# Designing a minibinder for a GreA/GreB family elongation factor

The target is a GreA/GreB family elongation factor from Betaproteobacteria.

Target sequence: MLQGAIQVTSFDMDRLFSMIEQLRKNGFPETDNLARLEDELARSEEVPSEQVGADVVTMNSRVLLRDEANGHEMSCTLVFPSDADASANRISVVAPLGTAILGYRVGDVIDWAMPGGVRQYRILKIDYQPEAAGDFHL

Starting binder sequence: MDEEVRRVFERYEEELRELFRRVEEAARRLRGASPEERERIFDALERAAAISLLASEYKAMIRELRRRLAQ

Here is the predicted structure of the unmutated complex.
Amino acid sequence: MLQGAIQVTSFDMDRLFSMIEQLRKNGFPETDNLARLEDELARSEEVPSEQVGADVVTMNSRVLLRDEANGHEMSCTLVFPSDADASANRISVVAPLGTAILGYRVGDVIDWAMPGGVRQYRILKIDYQPEAAGDFHL
Amino acid sequence: MDEEVRRVFERYEEELRELFRRVEEAARRLRGASPEERERIFDALERAAAISLLASEYKAMIRELRRRLAQ
Repeated sequence: MLQGAIQVTSFDMDRLFSMIEQLRKNGFPETDNLARLEDELARSEEVPSEQVGADVVTMNSRVLLRDEANGHEMSCTLVFPSDADASANRISVVAPLGTAILGYRVGDVIDWAMPGGVRQYRILKIDYQPEAAGDFHL
Repeated sequence: MDEEVRRVFERYEEELRELFRRVEEAARRLRGASPEERERIFDALERAAAISLLASEYKAMIRELRRRLAQ
């Protein structure tokens, strides 16, 4: 089984756990989403920011996805919840799609279940990864 | 309340207003929709749910719209 071993940078890990704690403390309503993200992080492989591969989706990465059912492509940026803007495809890491892509690599296929069946998205490329660009503060 | 957390709740409320707008529009379009058009309308709502801070609210509203169509 290779699906559960995502990679997350130490910098992202620290910020993501802190964010989860703060949102729970303040009564954020989407508790199942927070629990799902926390479970993924607990199973992740933590790596230094300087060692993450350029093909890994990290926080603030801009990613091109393809819906494998119809070939439609979507460019999105994976962001912390305070920066979310669905109309600009700035997708929060706590949203279902955001949680699903964090830590995966170019070429990976992401499955999720919908009432109409399983939907698949492929990670086609990463147009911007902060770590690869030397933006270690993002 | 921390400023970053306050900003998250502001985004949540903004998306809640957008959710109501989308659901109202979908309800209107579903009333005369062919089966193929219904699929497209629900598919769009599911995609909106996937990228939303309000995923559970979208799912609840989609479920309600489907229930009304079955009556």

All structures and binding outcomes here are computed predictions rather than measurements.

## Helix 1 and the end of helix 2

Would binding suffer if the binder changed M to L at position 1 and V to W at position 8? M1 grazes target N26, while V8, in helix 1, nestles against target L23, F28, P81 and S82.

Yes, predicted binding suffers badly, and the starting design is kept. No reliable bound structure emerges. Tryptophan may be too bulky for the valine's niche, though the effects of the two mutations cannot be separated.

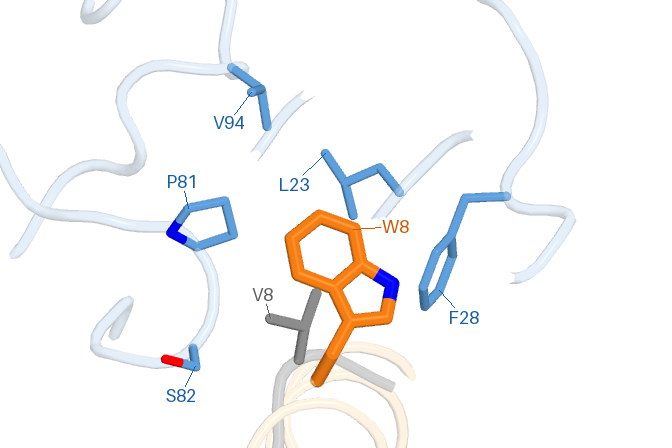
V to W at position 8, with the old side chain gray, the new one orange, and target L23, F28, P81 and S82 blue. Only one of the repeated predictions is pictured each time, with dashes for its possible hydrogen bonds; the discussion ignores those that don't recur across predictions.

How does R to Y at position 11 alter the interaction? In helix 1, binder R11 hydrogen bonds to the backbone of target S82 and A84.

The predicted interaction is greatly diminished, so arginine stays. The binder cannot be placed with confidence, perhaps because a broad, rigid ring fits poorly against this stretch of backbone.

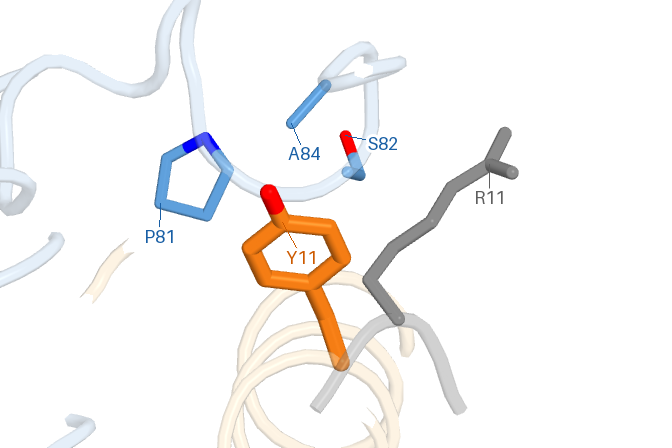
R to Y at position 11, beside target P81, S82 and A84.

Is there any benefit from R to M at position 7 with I to T at position 51? Binder R7 rests on target S82, and I51, in helix 2, contacts target A86, I91 and L97.

None. The pair is a large predicted liability, gives no dependable complex and is dropped. Threonine may be too small and polar for that hydrophobic patch, but position 7 could also contribute.

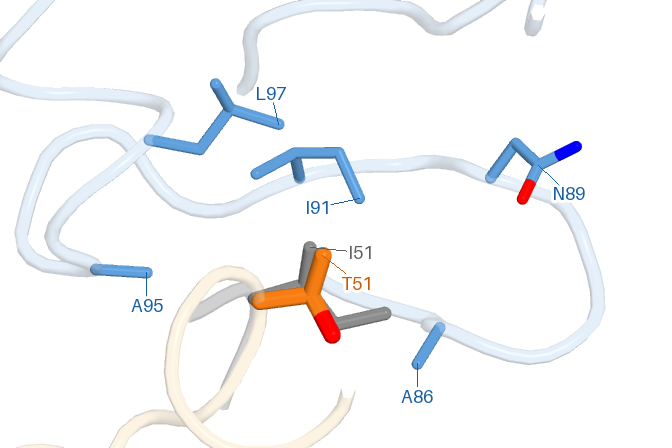
I to T at position 51, near target A86, I91 and L97.

What happens when the binder carries V to N at position 5? V5, early in helix 1, lies against target N26.

Binding is predicted to deteriorate sharply, and valine is retained. The new contacts are uncertain. Asparagine could in principle pair with the target's amide, but it may instead cost nonpolar packing or unsettle the helix.

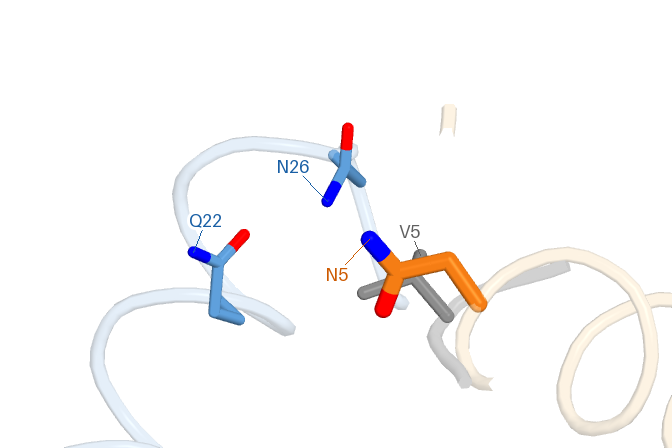
V to N at position 5, beside target Q22 and N26.

## Helix 2 and the loop that follows

How would you rate I to E at position 51 with L to E at position 54? Binder I51 covers target A86, I91 and L97, while L54, in the loop, brushes target E30.

Very harmful, by prediction, with no credible bound arrangement, so neither is kept. Plausibly, one glutamate puts charge on a hydrophobic surface and the other repels target E30. Either could account for the loss.

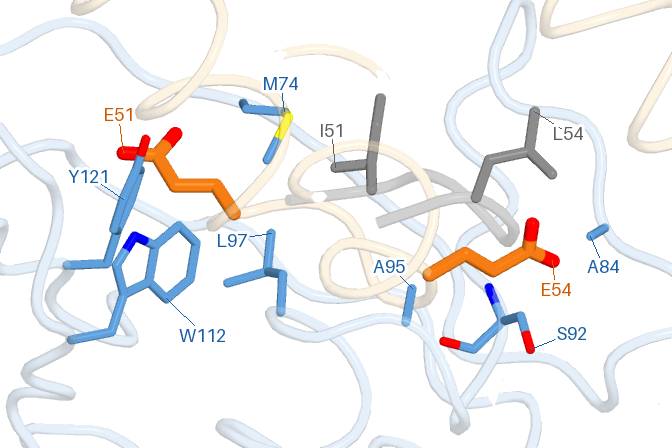
I to E at position 51 and L to E at position 54, overlaid on the earlier design's pose, with target A84, S92, L97 and W112.

Would binding suffer with M to Q at position 1 and S to V at position 52? Both binder residues lie in loops and make only glancing contact, M1 with target N26 and S52 with target A95 and P96.

Yes, modelled binding suffers greatly, and the starting design stands. No trustworthy complex results, and the faint original contacts do not explain why. The turn at position 52 may need a small residue, though that mutation is not tested alone.

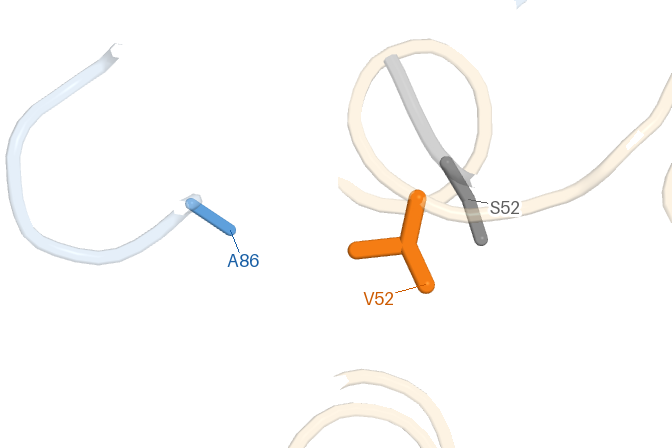
S to V at position 52, near target A86.

How does A to M at position 50 alter the interaction? Binder A50, in helix 2, touches target W112 and forms a backbone-to-backbone hydrogen bond with target L97.

The predicted interaction is enhanced, making this the best design so far. M50 keeps the backbone bond and reaches target P96, L97, W112, M114 and Y121. Its long, flexible side chain probably fills hydrophobic space that alanine leaves empty.

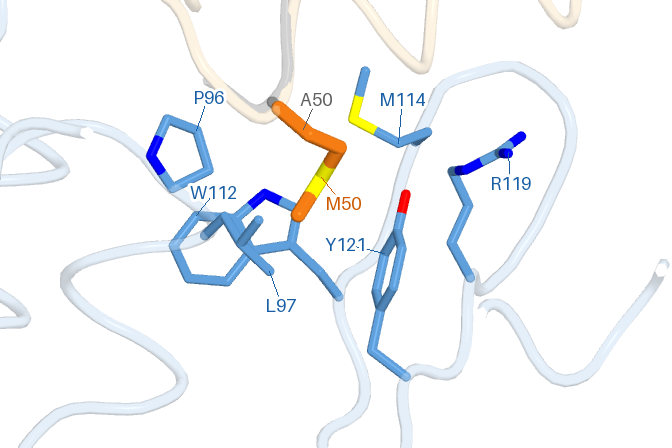
A to M at position 50, among target P96, L97, W112, M114 and Y121.

With M50 in place, is there any benefit from L to A at position 54? Binder L54 only skims target E30.

Yes, a predicted benefit, and A54 is carried forward with M50. Alanine also makes little contact with target E30. Elsewhere, binder Y12 gains packing against that glutamate, while binder R7 loses its contact with target S82 and a salt bridge to target D83. The local contacts do not explain the gain, though trimming the loop may let its neighbours settle better.

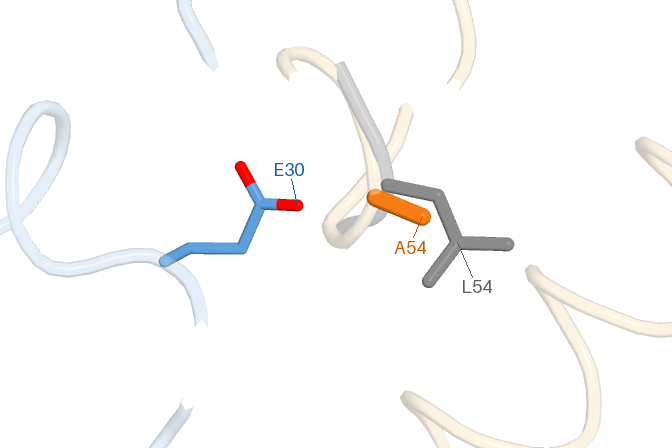
L to A at position 54, beside target E30.

## Across the helices and the connecting loop

What happens when the binder carries V to N at position 8? V8 occupies the niche formed by target L23, F28, P81 and S82.

Predicted binding falls far below that of the best design so far, so valine stays. N8 still touches target L23, P81 and S82 and adds a hydrogen bond to the S82 backbone, but loses target F28. The bond apparently cannot repay the cost of putting an amide in nonpolar surroundings.

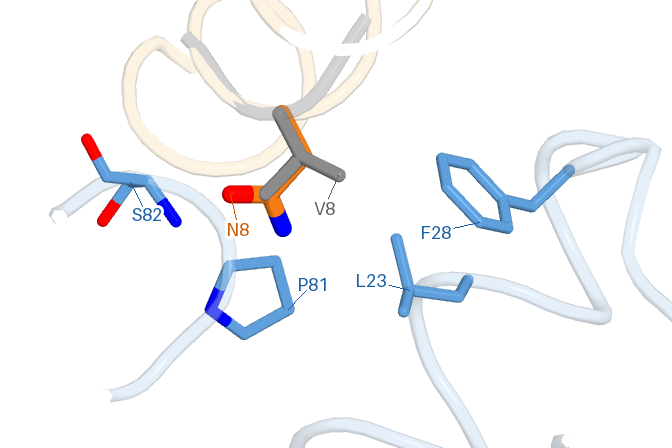
V to N at position 8, among target L23, F28, P81 and S82.

How would you rate Y to L at position 12 with S to R at position 52? Binder Y12, in helix 1, lies across target F28, P29 and E30, while S52 is at the fringe of target A95 and P96.

Severely harmful, the prediction suggests, and both are discarded. The binder has no clear placement. Leucine may cover the target loop less well than an aromatic ring, or arginine may crowd the binder's turn.

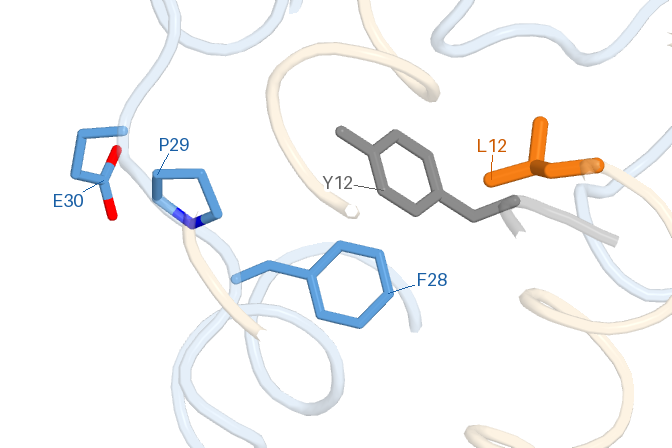
Y to L at position 12, beside target F28, P29 and E30.

Would binding suffer with S to H at position 56? In helix 3, binder S56 hydrogen bonds to target E30 through both backbone and side chain.

No, it is expected to hold steady, and serine remains. H56 keeps only the backbone bond. Meanwhile, binder R7 regains target S82 and binder F9 loses target G27. The serine's side-chain bond therefore seems dispensable.

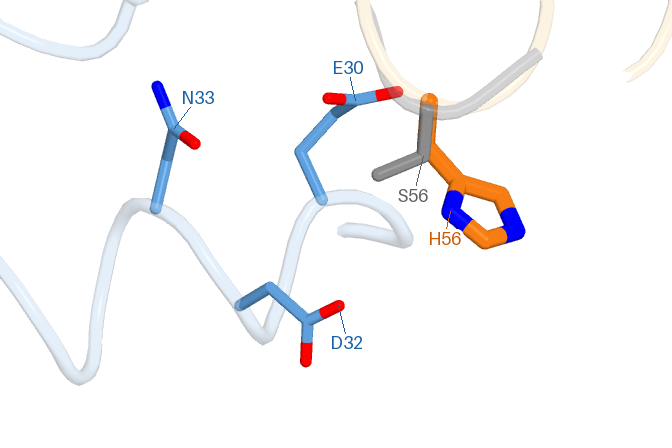
S to H at position 56, near target E30, D32 and N33.

How does E to I at position 46 alter the interaction? Binder E46, in helix 2, touches target M114, hydrogen bonds to the backbone of target G116 and forms a salt bridge with target R119.

It leaves predicted binding essentially unaltered and is not adopted. I46 retains only the packing on target M114. Binder R7 and L53 pick up target S82 and A84, respectively, while binder I62 loses target P115. The glutamate's polar bonds may add little because water competes for them.

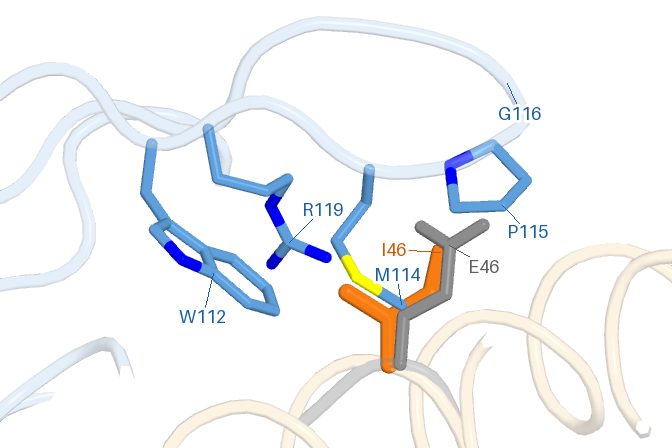
E to I at position 46, near target M114, G116 and R119.

Now that the binder has M50 and A54, is there any benefit from R to Y at position 11? R11 still bonds to the backbone of target S82 and A84.

None. It is again a major predicted liability and is set aside, with no reliable complex to inspect. The gains elsewhere do not rescue tyrosine, which suggests a local problem of fit.

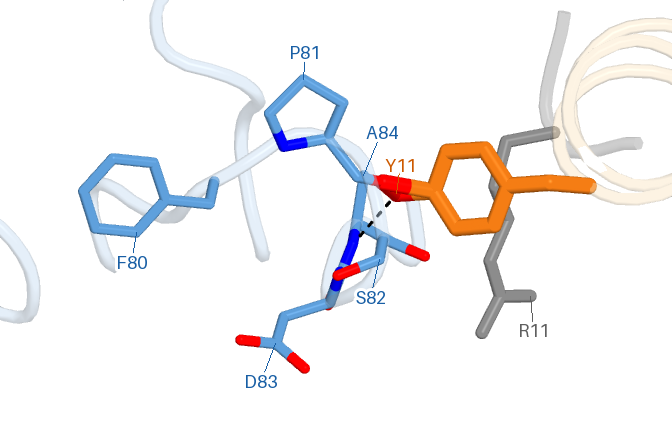
R to Y at position 11, alongside target F80 through A84.

What happens when the binder carries V to R at position 8 and S to T at position 56? V8 sits among target L23, F28, P81 and S82, and S56 bonds to target E30.

Computed binding deteriorates steeply, the placement becomes uncertain, and neither mutation is kept. Arginine is the likelier cause, since position 56 tolerates histidine while position 8 fares badly with polar asparagine, but this design does not isolate it.

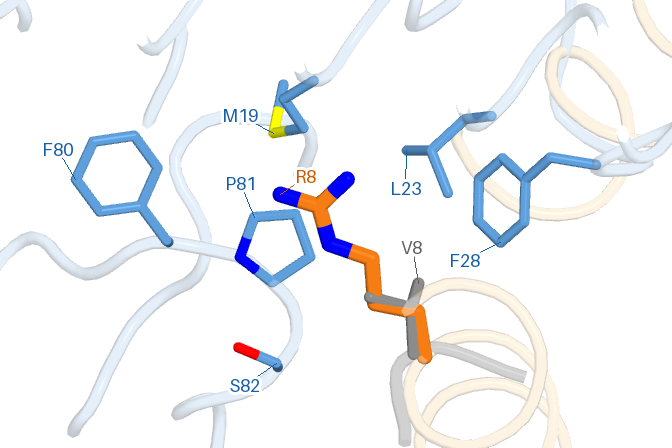
V to R at position 8, overlaid on the earlier design's pose, with target L23, F28, P81 and S82.

How would you rate F to Y at position 9? Binder F9, in helix 1, leans on target N26, G27 and F28.

Neutral, by prediction, so phenylalanine stays. Y9 hydrogen bonds to the backbone of those residues and lies against target F28 and P29, while binder R7 regains target S82. The new bonds may merely offset the cost of stripping water from the hydroxyl.

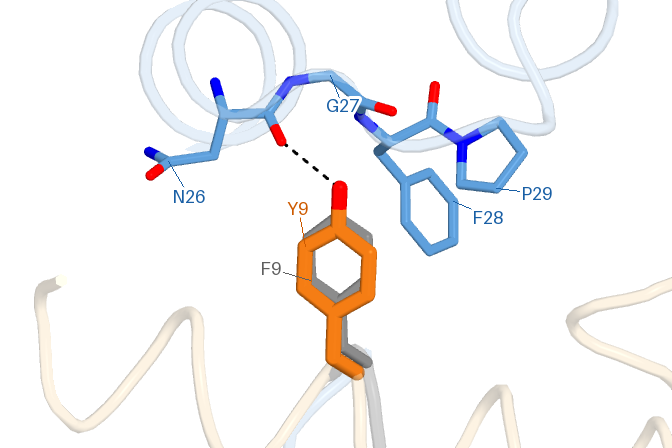
F to Y at position 9, beside target N26, G27, F28 and P29.

Would binding suffer with R to I at position 11 and L to H at position 53? Binder R11 bonds to the backbone of target S82 and A84, and L53, in the loop, touches target S92.

No, predicted binding actually improves, and both join M50 and A54 in the best design so far. I11 trades the backbone bonds for packing on target S82. H53 contacts target F28, P81, S92 and V94, hydrogen bonds to S92 and makes a backbone hydrogen bond with target N33.

Nearby, binder Y12 gains a hydrogen bond to target E30, although binder E57 brings a like charge close to it. Binder R7 returns to target S82 as binder E4 loses its bond there. Histidine's mix of ring packing and polar bonding may drive the gain, but neither mutation can be credited alone. Position 11 evidently does not need arginine in this setting.

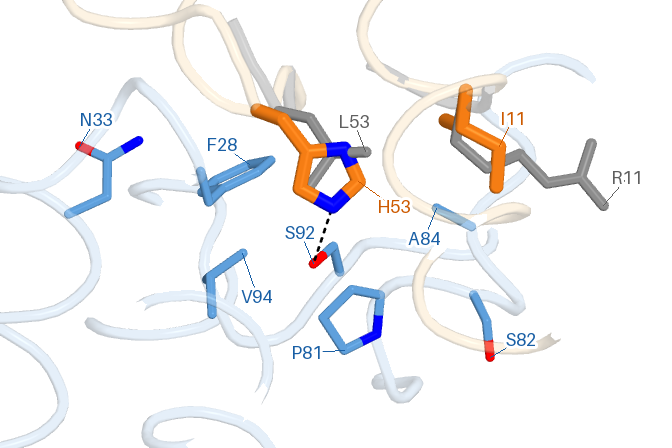
L to H at position 53 and R to I at position 11, with target F28, N33, P81, S82, S92 and V94.

How does E to Q at position 46 alter the interaction? Binder E46 still engages target M114, the G116 backbone and R119.

Modelled binding is about the same, and glutamate is retained. Q46 keeps only the contact with target M114, which binder A49 now also touches. As with isoleucine, the salt bridge appears optional.

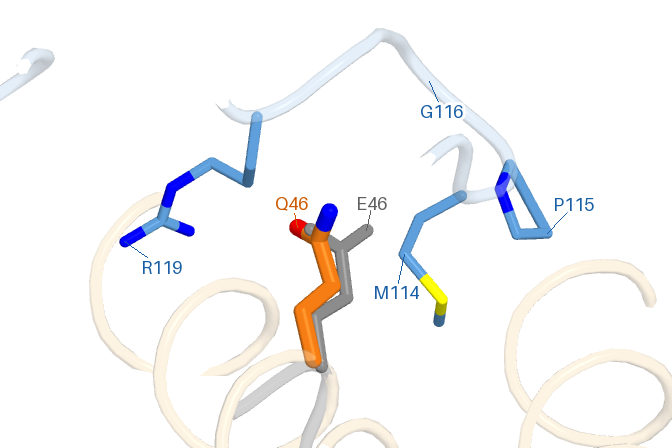
E to Q at position 46, near target M114, P115, G116 and R119.

Is there any benefit from Y to N at position 12? Binder Y12 covers target F28, P29 and E30 and hydrogen bonds to that glutamate.

None. It is a predicted liability, so tyrosine stays. N12 scarcely reaches target P29. Binder M50 exchanges target Y121 for P96, binder A49 meets target M114, and binder E57 no longer crowds the charge of target E30. Asparagine is probably too short to replace the ring's packing and hydrogen bond.

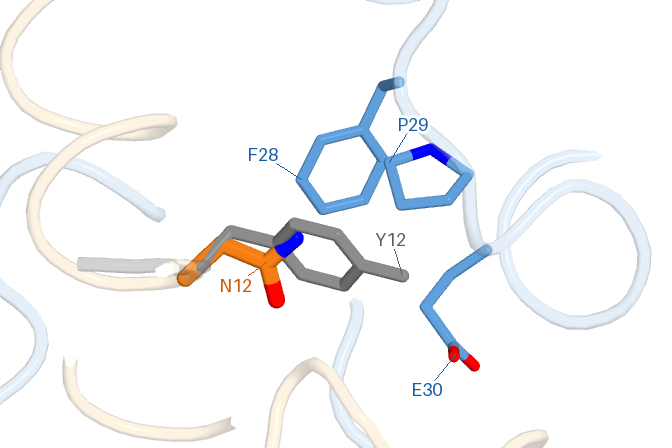
Y to N at position 12, beside target F28, P29 and E30.

## The whole interface

The best design overall carries R to I at position 11, A to M at position 50, L to H at position 53 and L to A at position 54. It is predicted to bind far better than the start, with a confidently modelled interface.

Final binder sequence: MDEEVRRVFEIYEEELRELFRRVEEAARRLRGASPEERERIFDALERAAMISHAASEYKAMIRELRRRLAQ

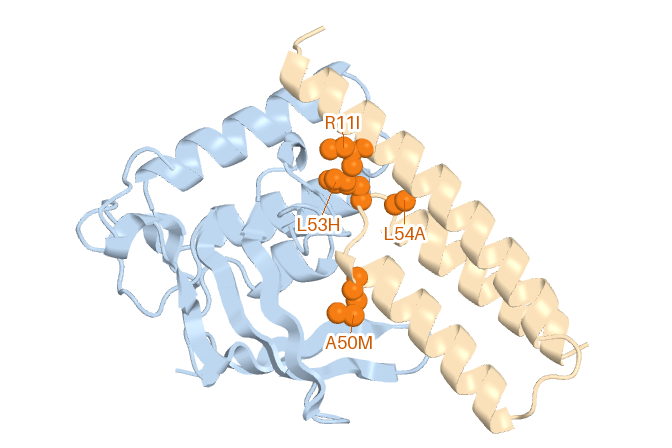
The final complex, with the target pale blue, the binder pale orange and side chains that differ from the start as orange spheres.

On helix 1, the predictions favor compact, nonpolar valine at positions 5 and 8, the latter fitting against target L23, F28 and P81. They also favor aromatic rings at binder positions 9 and 12, along the target loop from G27 to E30. On helix 2, they favor methionine at position 50 against target L97, W112 and Y121, and probably a hydrophobic residue at 51. In the binder's loop, alanine is preferred to leucine at 54, and histidine at 53 does well when paired with isoleucine at 11.

Side-chain polar bonds at binder positions 46 and 56 appear to matter little. The predictions argue against asparagine at 5, 8 or 12 and tyrosine at 11. Less certainly, because the evidence comes from paired mutations, they also discourage bulky or charged residues at 8, polar ones at 51 and larger ones at 52.